The target is a DUF3293 domain-containing protein from Allorhodopirellula solitaria.

Target sequence: MDLTPKSLWRTYGESLIVDERMERVYAGPHADDLPFRAPCFVITAWNPMSEPTGEADNLARNEELWNRLQDQTDQIRAVVGQSPCGDWKEDSFLVAGLAEQEVLQMATDYQQRAIFRLDDESKFVIDPQGNVRDHGARCQ

Starting nanobody, numbered sequentially along the chain like the target: QVQLVESGGGLVQAGGSLRLSCAASGFTFRILVMAWYRQAPGKEREWVAAITTRRGTTKYADSVKGRFTISRDNAKNTVYLQMNSLKPEDTAVYYCYVYAGQGYWGQGTQVTVSA

Predicted starting complex, target first:
């Protein structure tokens, strides 16, 4: 089991999931209905191992992830994972129609520390090994 | 034989405009991202703007938002940077960057903005 402090995983759990194009929020103080039948997952290739990475390189990593996701499902939305105050943001994808293990494998391939799973009422922070590290209501 | 050919740099007075171009050729992998970076004397190279070639997503550094516009012509594999309302602090060597399986850098073009 990862011995990372629980406050780190709770910080991930408090992040917002924002659909800027549709002007919707899928996790945050006011959560809209999910765009697809649950479960949905949030995954990114931004900032591998949570380390700051150059913007053009992050865009390239996410374009590669987008191409892989698009080959697997048509249920995909570009979203932004961000802190409540907006002091960090990561371009991400909300997806459905994939098994959780497939999404976890992609997160591992892109050196990500976690994915989110969104159910109708709940948000889970899941590490690449499939362990739930934090959870709460989608509307919080 | 990958080539990135930059053009459009020069000397301009503050408040003026310049348009940079970077033509990319010789790539065997699909170009995913085209970008501009800049480096002023004594400073680290910094990112300025980027555009994705498939979805056309654009991003800008805060220091240039509203003044600079990145665009592309996918048929020519060329990226442009329209620079308006130029300030002396925009003075730098501007580098084209292309991602296609790995990152590639142009040789740079000098932009000088006089007061």
């Amino acid at each position: 089991m990862d011995l990372t402090p629980k406050s780190l995983w709770r910080t991930y759990g408090e992040s917002l999931i924002v659909d800027e194009r549709m002007e919707r929020v899928y996790a945050g103080p006011h959560a809209d209905d999910l765009p697809f039948r649950a479960p949905c997952f949030v995954i990114t290739a931004w900032n591998p191992m949570s380390e700051p990475t150059g913007e053009a390189d992050n865009l390239a990593r996410n374009e590669e992830l987008w191409n892989r996701l698009q080959d697997q499902t048509d249920q995909i939305r570009a979203v932004v994972g961000q802190s409540p105050c907006g002091d960090w943001k990561e371009d991400s994808f909300l997806v459905a129609g994939l098994a959780e293990q497939e999404v976890l494998q992609m997160a591992t391939d892109y050196q990500q520390r976690a994915i989110f799973r969104l159910d109708d009422e709940s948000k889970f922070v899941i590490d690449p090994q499939g362990n739930v590290r934090d959870h709460g209501a989608r509307c919080q | 034989q990958v080539q990135l050919v930059e053009s459009g740099g020069g000397l301009v007075q503050a408040g003026g405009s310049l348009r940079l171009s970077c033509a990319a050729s010789g790539f065997t992998f699909r170009i995913l991202v085209m970008a501009w970076y800049r480096q002023a004397p004594g400073k680290e190279r910094e990112w300025v703007a980027a555009i994705t070639t498939r979805r056309g997503t654009t991003k800008y550094a805060d220091s240039v938002k509203g003044r600079f516009t990145i665009s592309r012509d996918n048929a020519k594999n060329t990226v442009y940077l329209q620079m308006n309302s130029l300030k002396p602090e925009d003075t730098a060597v501007y580098y084209c960057y292309v991602y296609a399986g790995q990152g590639y850098w142009g040789q740079g073009t000098q932009v000088t903005v006089s007061a």

All structures and changes in binding described here come from prediction, not measurement.

## Step 1: position 59

Changing K to Y at position 59, in CDR2, is predicted to impair binding. The lysine lies against the target's L59 and forms a salt bridge with its D91. Tyrosine keeps the hydrophobic contact but has no charge to offer the aspartate, which probably explains the setback. The binder's T52 also loses touch with L59, and new contacts from its Y37 and R54 do not compensate. The starting design remains the running best.

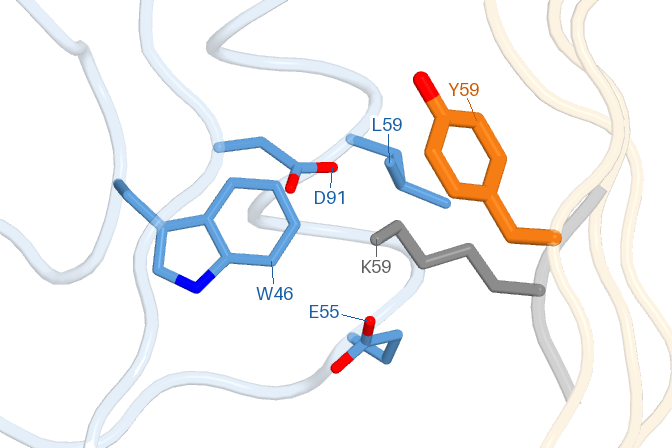
K to Y at position 59, with the old side chain in gray, the new one in orange and the target's W46, E55, L59 and D91 in blue. In every panel, a dashed line is a polar contact in that particular model; a bond that most other predictions lack is treated as absent in the text.

## Step 2: position 55

With R to F at position 55, also in CDR2, the nanobody is expected to be a much weaker binder. Arginine pairs with the target's E63 while resting against W66 and F93. Phenylalanine retains only W66. An aromatic ring might seem a natural partner for this aromatic patch, but it may be too rigid to fit as a flexible chain does. The arginine stays.

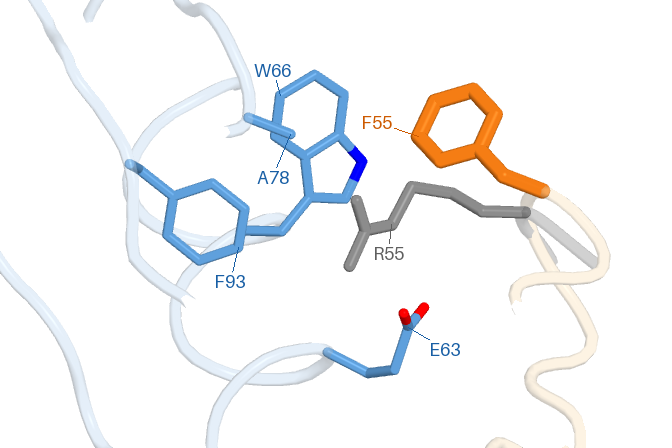
R to F at position 55, beside the target's E63, W66, A78 and F93.

## Step 3: positions 35, 59 and 99

Three edits come together: A to S at position 35, K to E at position 59 and Y to S at position 99. The set is predicted to be very harmful, and no reliable bound structure emerges. In the running best, A35 grazes the target's A56, K59 pairs with D91, and Y99 covers A60. A glutamate facing D91 could be repelled, and serine would cover less than tyrosine, but no single edit can be blamed. None is kept.

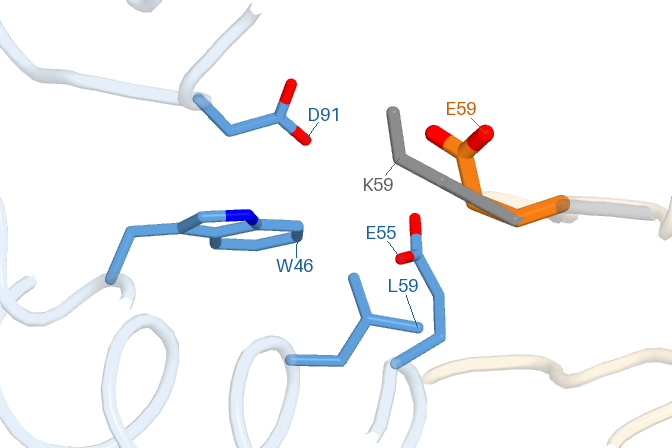
K to E at position 59, with the variant laid onto the earlier design's pose near the target's W46, E55, L59 and D91.

## Step 4: position 32

The edit L to Y at position 32, in CDR1, is predicted to impair binding severely. Leucine sits against E64 on a target helix, whereas the tyrosine variant cannot be placed on the target with confidence. There are no new contacts to inspect, but a large, stiff ring may not fit so close to the helix. The running best is unchanged.

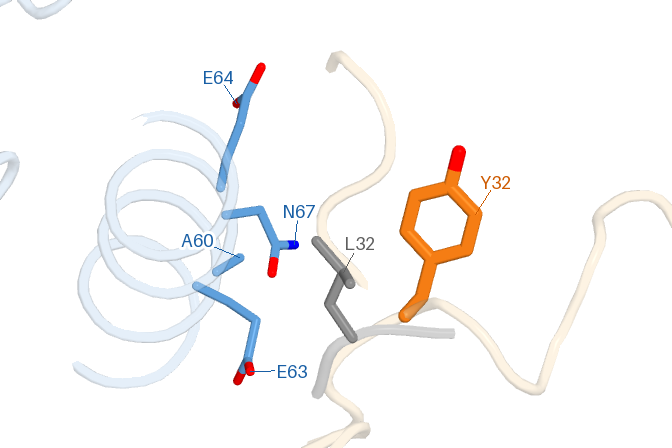
L to Y at position 32, shown with the target's A60, E63, E64 and N67.

## Step 5: positions 32, 59 and 97

This step combines L to V at position 32, K to S at position 59 and Y to F at position 97. A much weaker binder is expected, with no dependable binding geometry. Valine shortens the side chain touching the target's E64, serine removes the charge that pairs with D91, and phenylalanine lacks the hydroxyl suited to the hydrogen bond with D57. Any of these could contribute, and all are set aside.

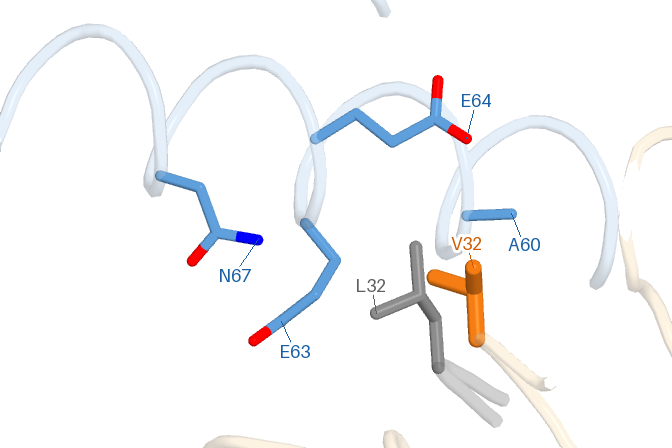
L to V at position 32, near the target's A60, E63, E64 and N67.

## Step 6: position 99

In CDR3, Y to H at position 99 is predicted to be helpful. Tyrosine only rests on the target's A60. Histidine preserves that contact and adds a hydrogen bond to D57, while the binder's R54 gains a contact with W66. A compact ring with polar nitrogens plausibly suits a spot where a small hydrophobic residue adjoins an acidic one. The H99 design becomes the running best.

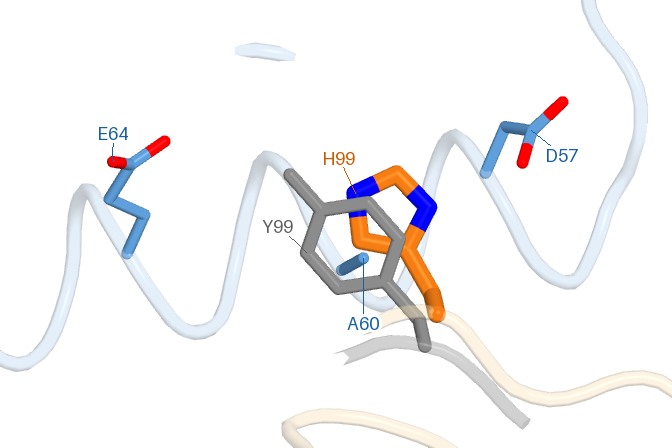
Y to H at position 99, next to the target's D57, A60 and E64.

## Step 7: position 32

Substituting L to M at position 32 is predicted to be harmless, though it brings no clear gain. Leucine's contact with the target's E64 gives way to a methionine contact with neighboring E63. Methionine is hydrophobic, flexible and similar in size, so it can presumably do much the same job. The running best keeps its leucine.

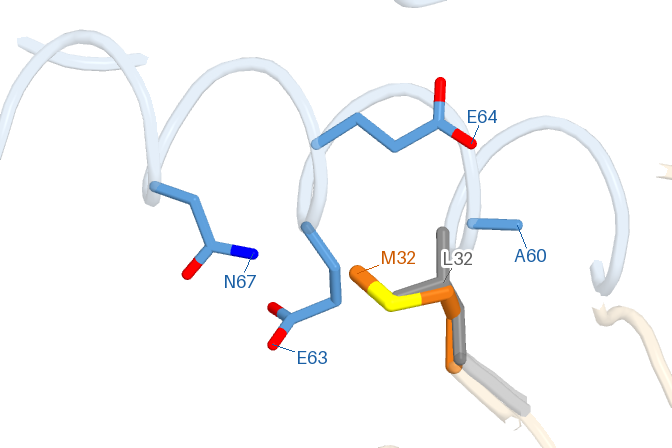
L to M at position 32, alongside the target's A60, E63, E64 and N67.

## Step 8: position 50

A much weaker binder is expected from A to D at position 50, in CDR2. The alanine only brushes the target's L59, and the aspartate variant has no trustworthy pose. A light contact does not mean there is room to spare: aspartate probably forces a larger, charged group against a hydrophobic side chain, where giving up water is costly. The edit is dropped.

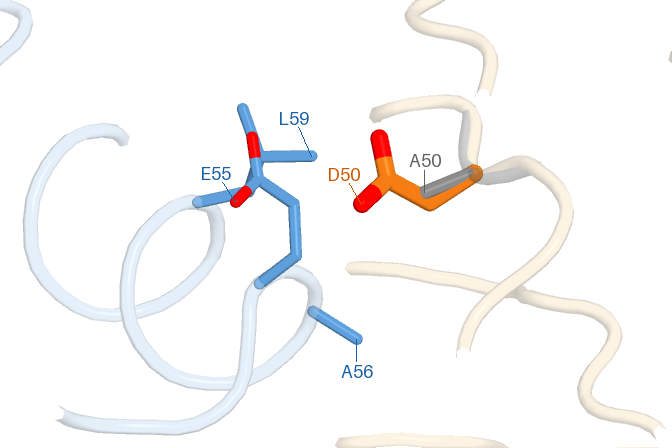
A to D at position 50, with the variant laid onto the earlier design's pose by the target's E55, A56 and L59.

## Step 9: position 54

The edit R to F at position 54, in CDR2, is predicted to improve binding. Arginine touches the target's W66 and N67 and hydrogen bonds to the latter. Phenylalanine gives up that bond but lies against E63, W66 and N67, and its backbone now bonds to E63.

The surrounding binder loop joins in: T52 and the backbones of T53 and R55 also gain hydrogen bonds to E63. The ring seems to seat the loop so that it cradles this glutamate. F54 is carried forward with H99 in the new running best.

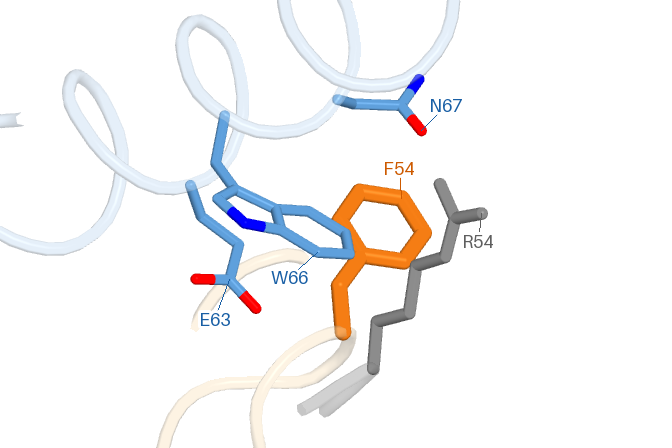
R to F at position 54, against the target's E63, W66 and N67.

## Step 10: position 55

Binding is predicted to be about the same after R to L at position 55. The salt bridge to the target's E63 disappears, as does the bond from the binder's H99 to D57. Leucine nevertheless keeps the backbone hydrogen bond to E63 and nestles against E63, W66 and F93.

With F54 present, then, the charge appears dispensable. The phenylalanine of step 2 lost F93 and leucine does not, so covering both aromatic residues may matter more, although the two edits are made on different backgrounds. R55 remains in the running best.

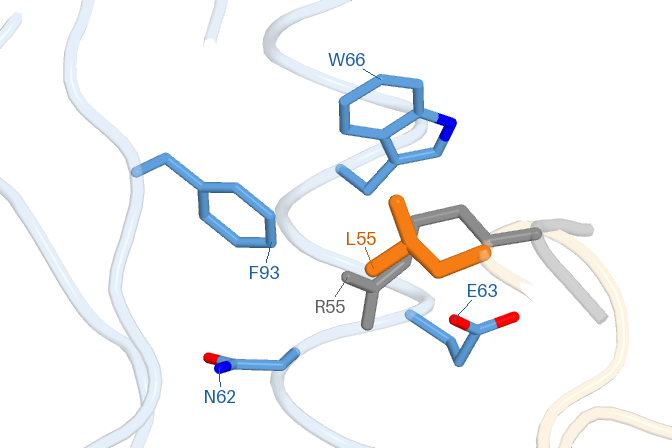
R to L at position 55, among the target's N62, E63, W66 and F93.

## Step 11: position 99

Changing H to L at position 99 is predicted to be harmful. Leucine touches the target's D57 and A60 but cannot form histidine's hydrogen bond to D57. Elsewhere in the binder, Y97 loses its own bond to D57, Y37 leaves A56, and the T53 backbone releases E63. A purely hydrophobic group beside the aspartate may unsettle the wider interface. Histidine is retained.

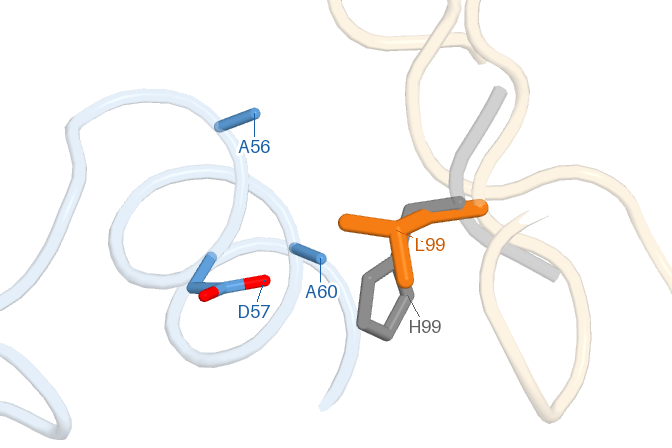
H to L at position 99, near the target's A56, D57 and A60.

## Step 12: position 32

The edit L to Y at position 32 returns, now with F54 and H99 in place, and is predicted to impair binding heavily. In the running best, leucine rests on the target's A60 and E63. With tyrosine, the binding mode is again unresolved. The same result on two backgrounds strengthens the inference that this ring does not fit here, and the edit is discarded.

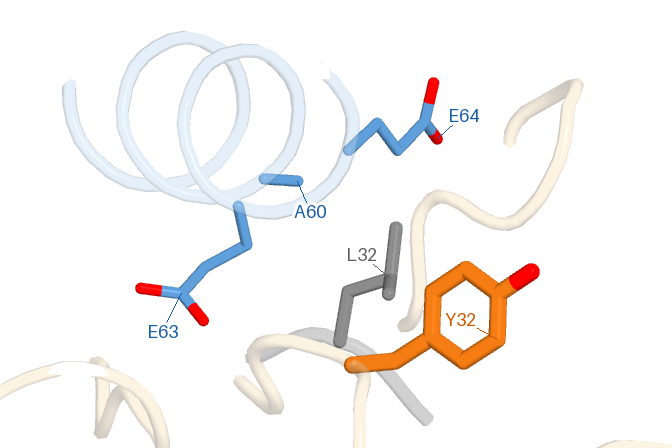
L to Y at position 32, beside the target's A60, E63 and E64.

## Step 13: position 32

With L to G at position 32, the design is expected to be a weaker binder. Leucine's contacts with the target's A60 and E63 dwindle to a faint touch on E63. Hydrogen bonds from the binder's T53 backbone to E63 and from H99 to D57 also vanish. Together with the methionine and tyrosine results, this suggests that a medium-sized hydrophobic side chain fills the space and supports the nearby loops. L32 stays.

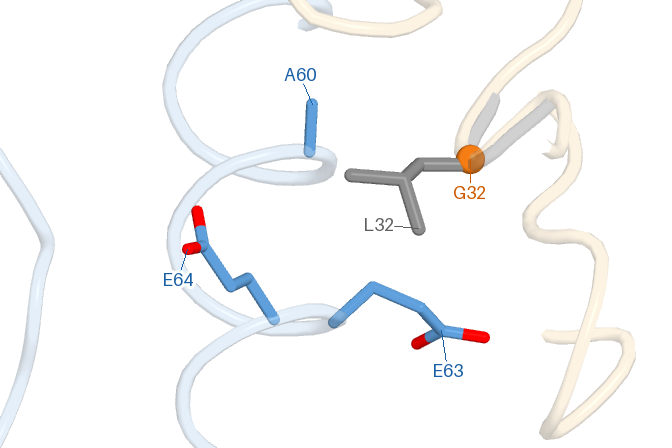
L to G at position 32, shown with the target's A60, E63 and E64.

## Step 14: position 50

The edit A to G at position 50 is predicted to be neutral. Both residues make only marginal contact with the target's L59, and the binder's K59 picks up a contact with W46. Set against the aspartate result, this suggests that position 50 contributes little but needs to stay small or uncharged. Alanine remains in the running best.

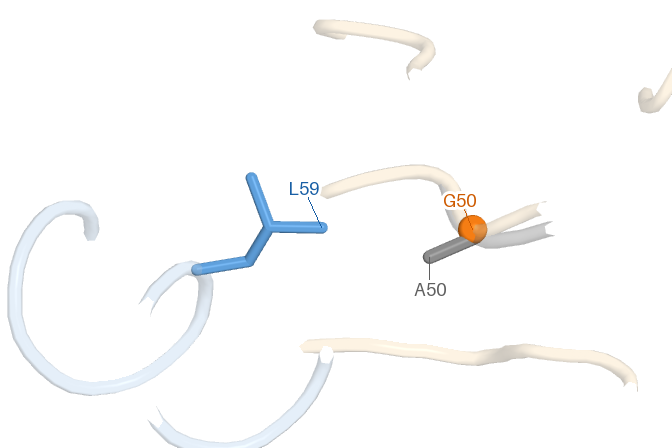
A to G at position 50, next to the target's L59.

## Step 15: positions 33, 54 and 55

Here the edits are V to A at position 33, F to W at position 54 and R to S at position 55. Together they are predicted to be very harmful, and the nanobody is modelled in a different pose.

The binder's V33 had covered the target's A56, L59 and A60, while F54 and R55 held the patch around E63 and W66. Now A33 meets the target's H30, W54 lies on E20, E23, R24 and V25, and S55 has no lasting partner. Altering several anchors at once probably costs the original site its fit, though their separate effects are unknown. None is kept.

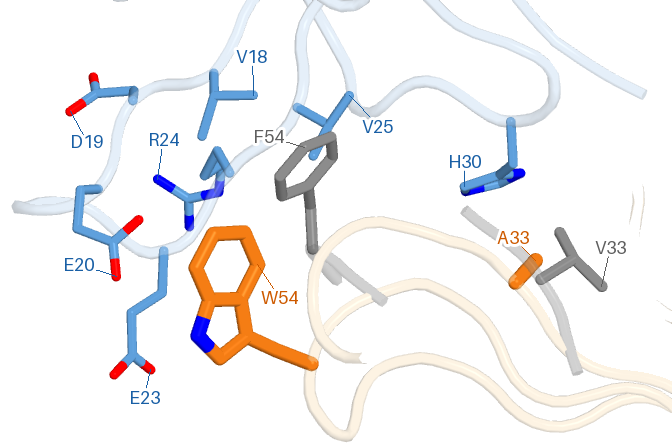
F to W at position 54 and V to A at position 33, with the old binder laid onto the new pose near the target's E20, E23, R24, V25 and H30.

## Step 16: positions 28, 102 and 103

This step brings T to S at position 28, in CDR1, with Q to R at position 102 and G to P at position 103, both in CDR3. The combination is predicted to improve binding.

The contacts do not explain why. None of the old residues touches the target consistently, and of the new ones only P103 skims it, at D57. The binder's V33 even loses A56, and H99 loses its hydrogen bond to D57, so that bond is evidently not essential. Proline might stiffen the loop and arginine might complement the acidic surface, but neither is tested alone. All three edits enter the running best.

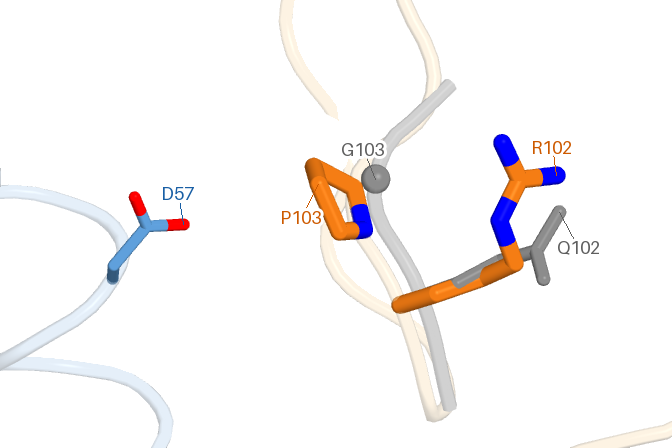
G to P at position 103 and Q to R at position 102, shown with the target's D57.

## Step 17: position 52

In CDR2, T to R at position 52 is predicted to impair binding sharply. Threonine fits against the target's L59 and E63 and hydrogen bonds to E63. Arginine still touches both, but that bond is lost, along with the one from the binder's T53 backbone. Despite its complementary charge, the long side chain probably disturbs the loop's grip on the glutamate. Threonine stays.

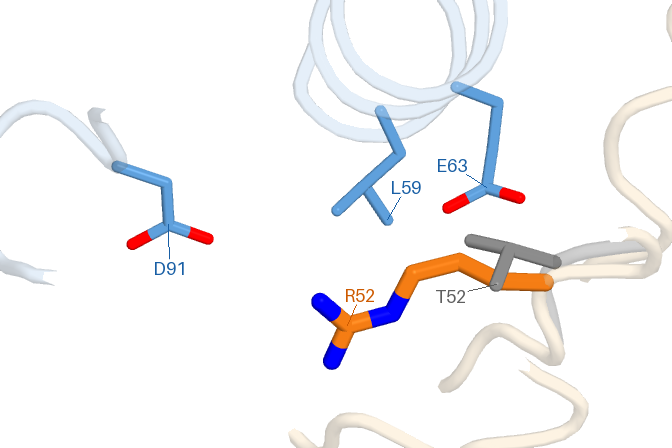
T to R at position 52, near the target's L59, E63 and D91.

## Step 18: positions 52, 55 and 57

Combining T to R at position 52, R to L at position 55 and T to S at position 57 is expected to give a much weaker binder. R52 forms a salt bridge with the target's D91 but again lacks threonine's hydrogen bond to E63. L55 keeps arginine's packing and backbone bond without its salt bridge, and binder position 57 has no stable contact either way. The position 52 edit is the likeliest cause, since it is predicted to be very harmful alone, while the position 55 edit made little difference earlier. The set is not adopted.

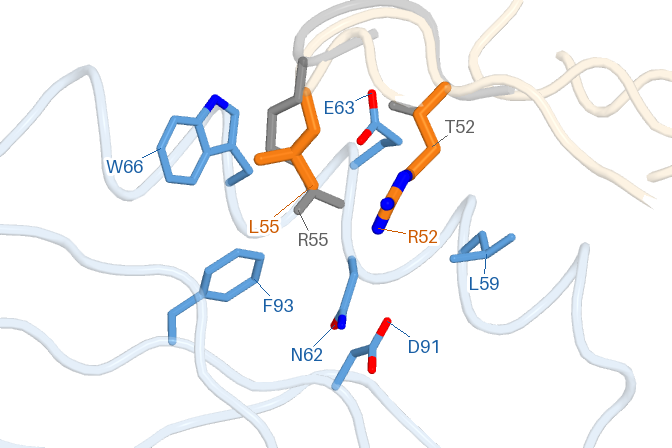
R to L at position 55 and T to R at position 52, among the target's L59, N62, E63, W66, D91 and F93.

## What the predictions favor

The best design overall comes from step 16 and differs from the start by S28, F54, H99, R102 and P103. It is expected to be a much stronger binder than the starting nanobody, and its interface is modelled with confidence.

Final sequence: QVQLVESGGGLVQAGGSLRLSCAASGFSFRILVMAWYRQAPGKEREWVAAITTFRGTTKYADSVKGRFTISRDNAKNTVYLQMNSLKPEDTAVYYCYVHAGRPYWGQGTQVTVSA

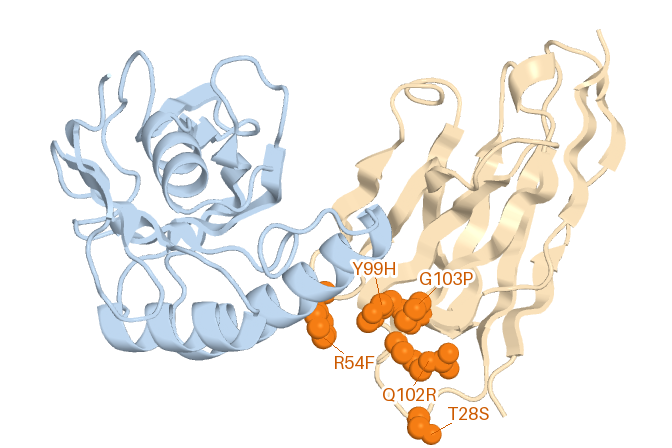
The final complex, with the target in pale blue, the binder in pale orange and the side chains that differ from the start as orange spheres.

The predictions favor a binder that follows the target helix from E55 to N67, with CDR2 wrapped around E63. Binder positions 52 to 55 supply hydrogen bonds to that glutamate, mostly through the backbone. This arrangement does best with a short, polar threonine at 52 and a phenylalanine at 54 against the target's W66 and N67. Position 55 suits a non-aromatic chain that reaches both W66 and F93, either arginine or leucine. Lysine is preferred at 59, where it covers the target's L59 and pairs with E55 and D91.

Binder position 32 favors leucine or methionine, and position 50 alanine or glycine. The binder's V33 covers the target's L59 and A60, W47 meets E55, and Y37 and Y97 pack and hydrogen bond around A56 and D57, although none of these four is varied alone. At 99, histidine is preferred to tyrosine or leucine, and S28, R102 and P103 are supported only as a group.

The predictions argue against tyrosine or glycine at 32, aspartate at 50, arginine at 52, phenylalanine at 55 and tyrosine at 59. Although the site is acidic, they favor a close fit around E63 over simply adding positive charge.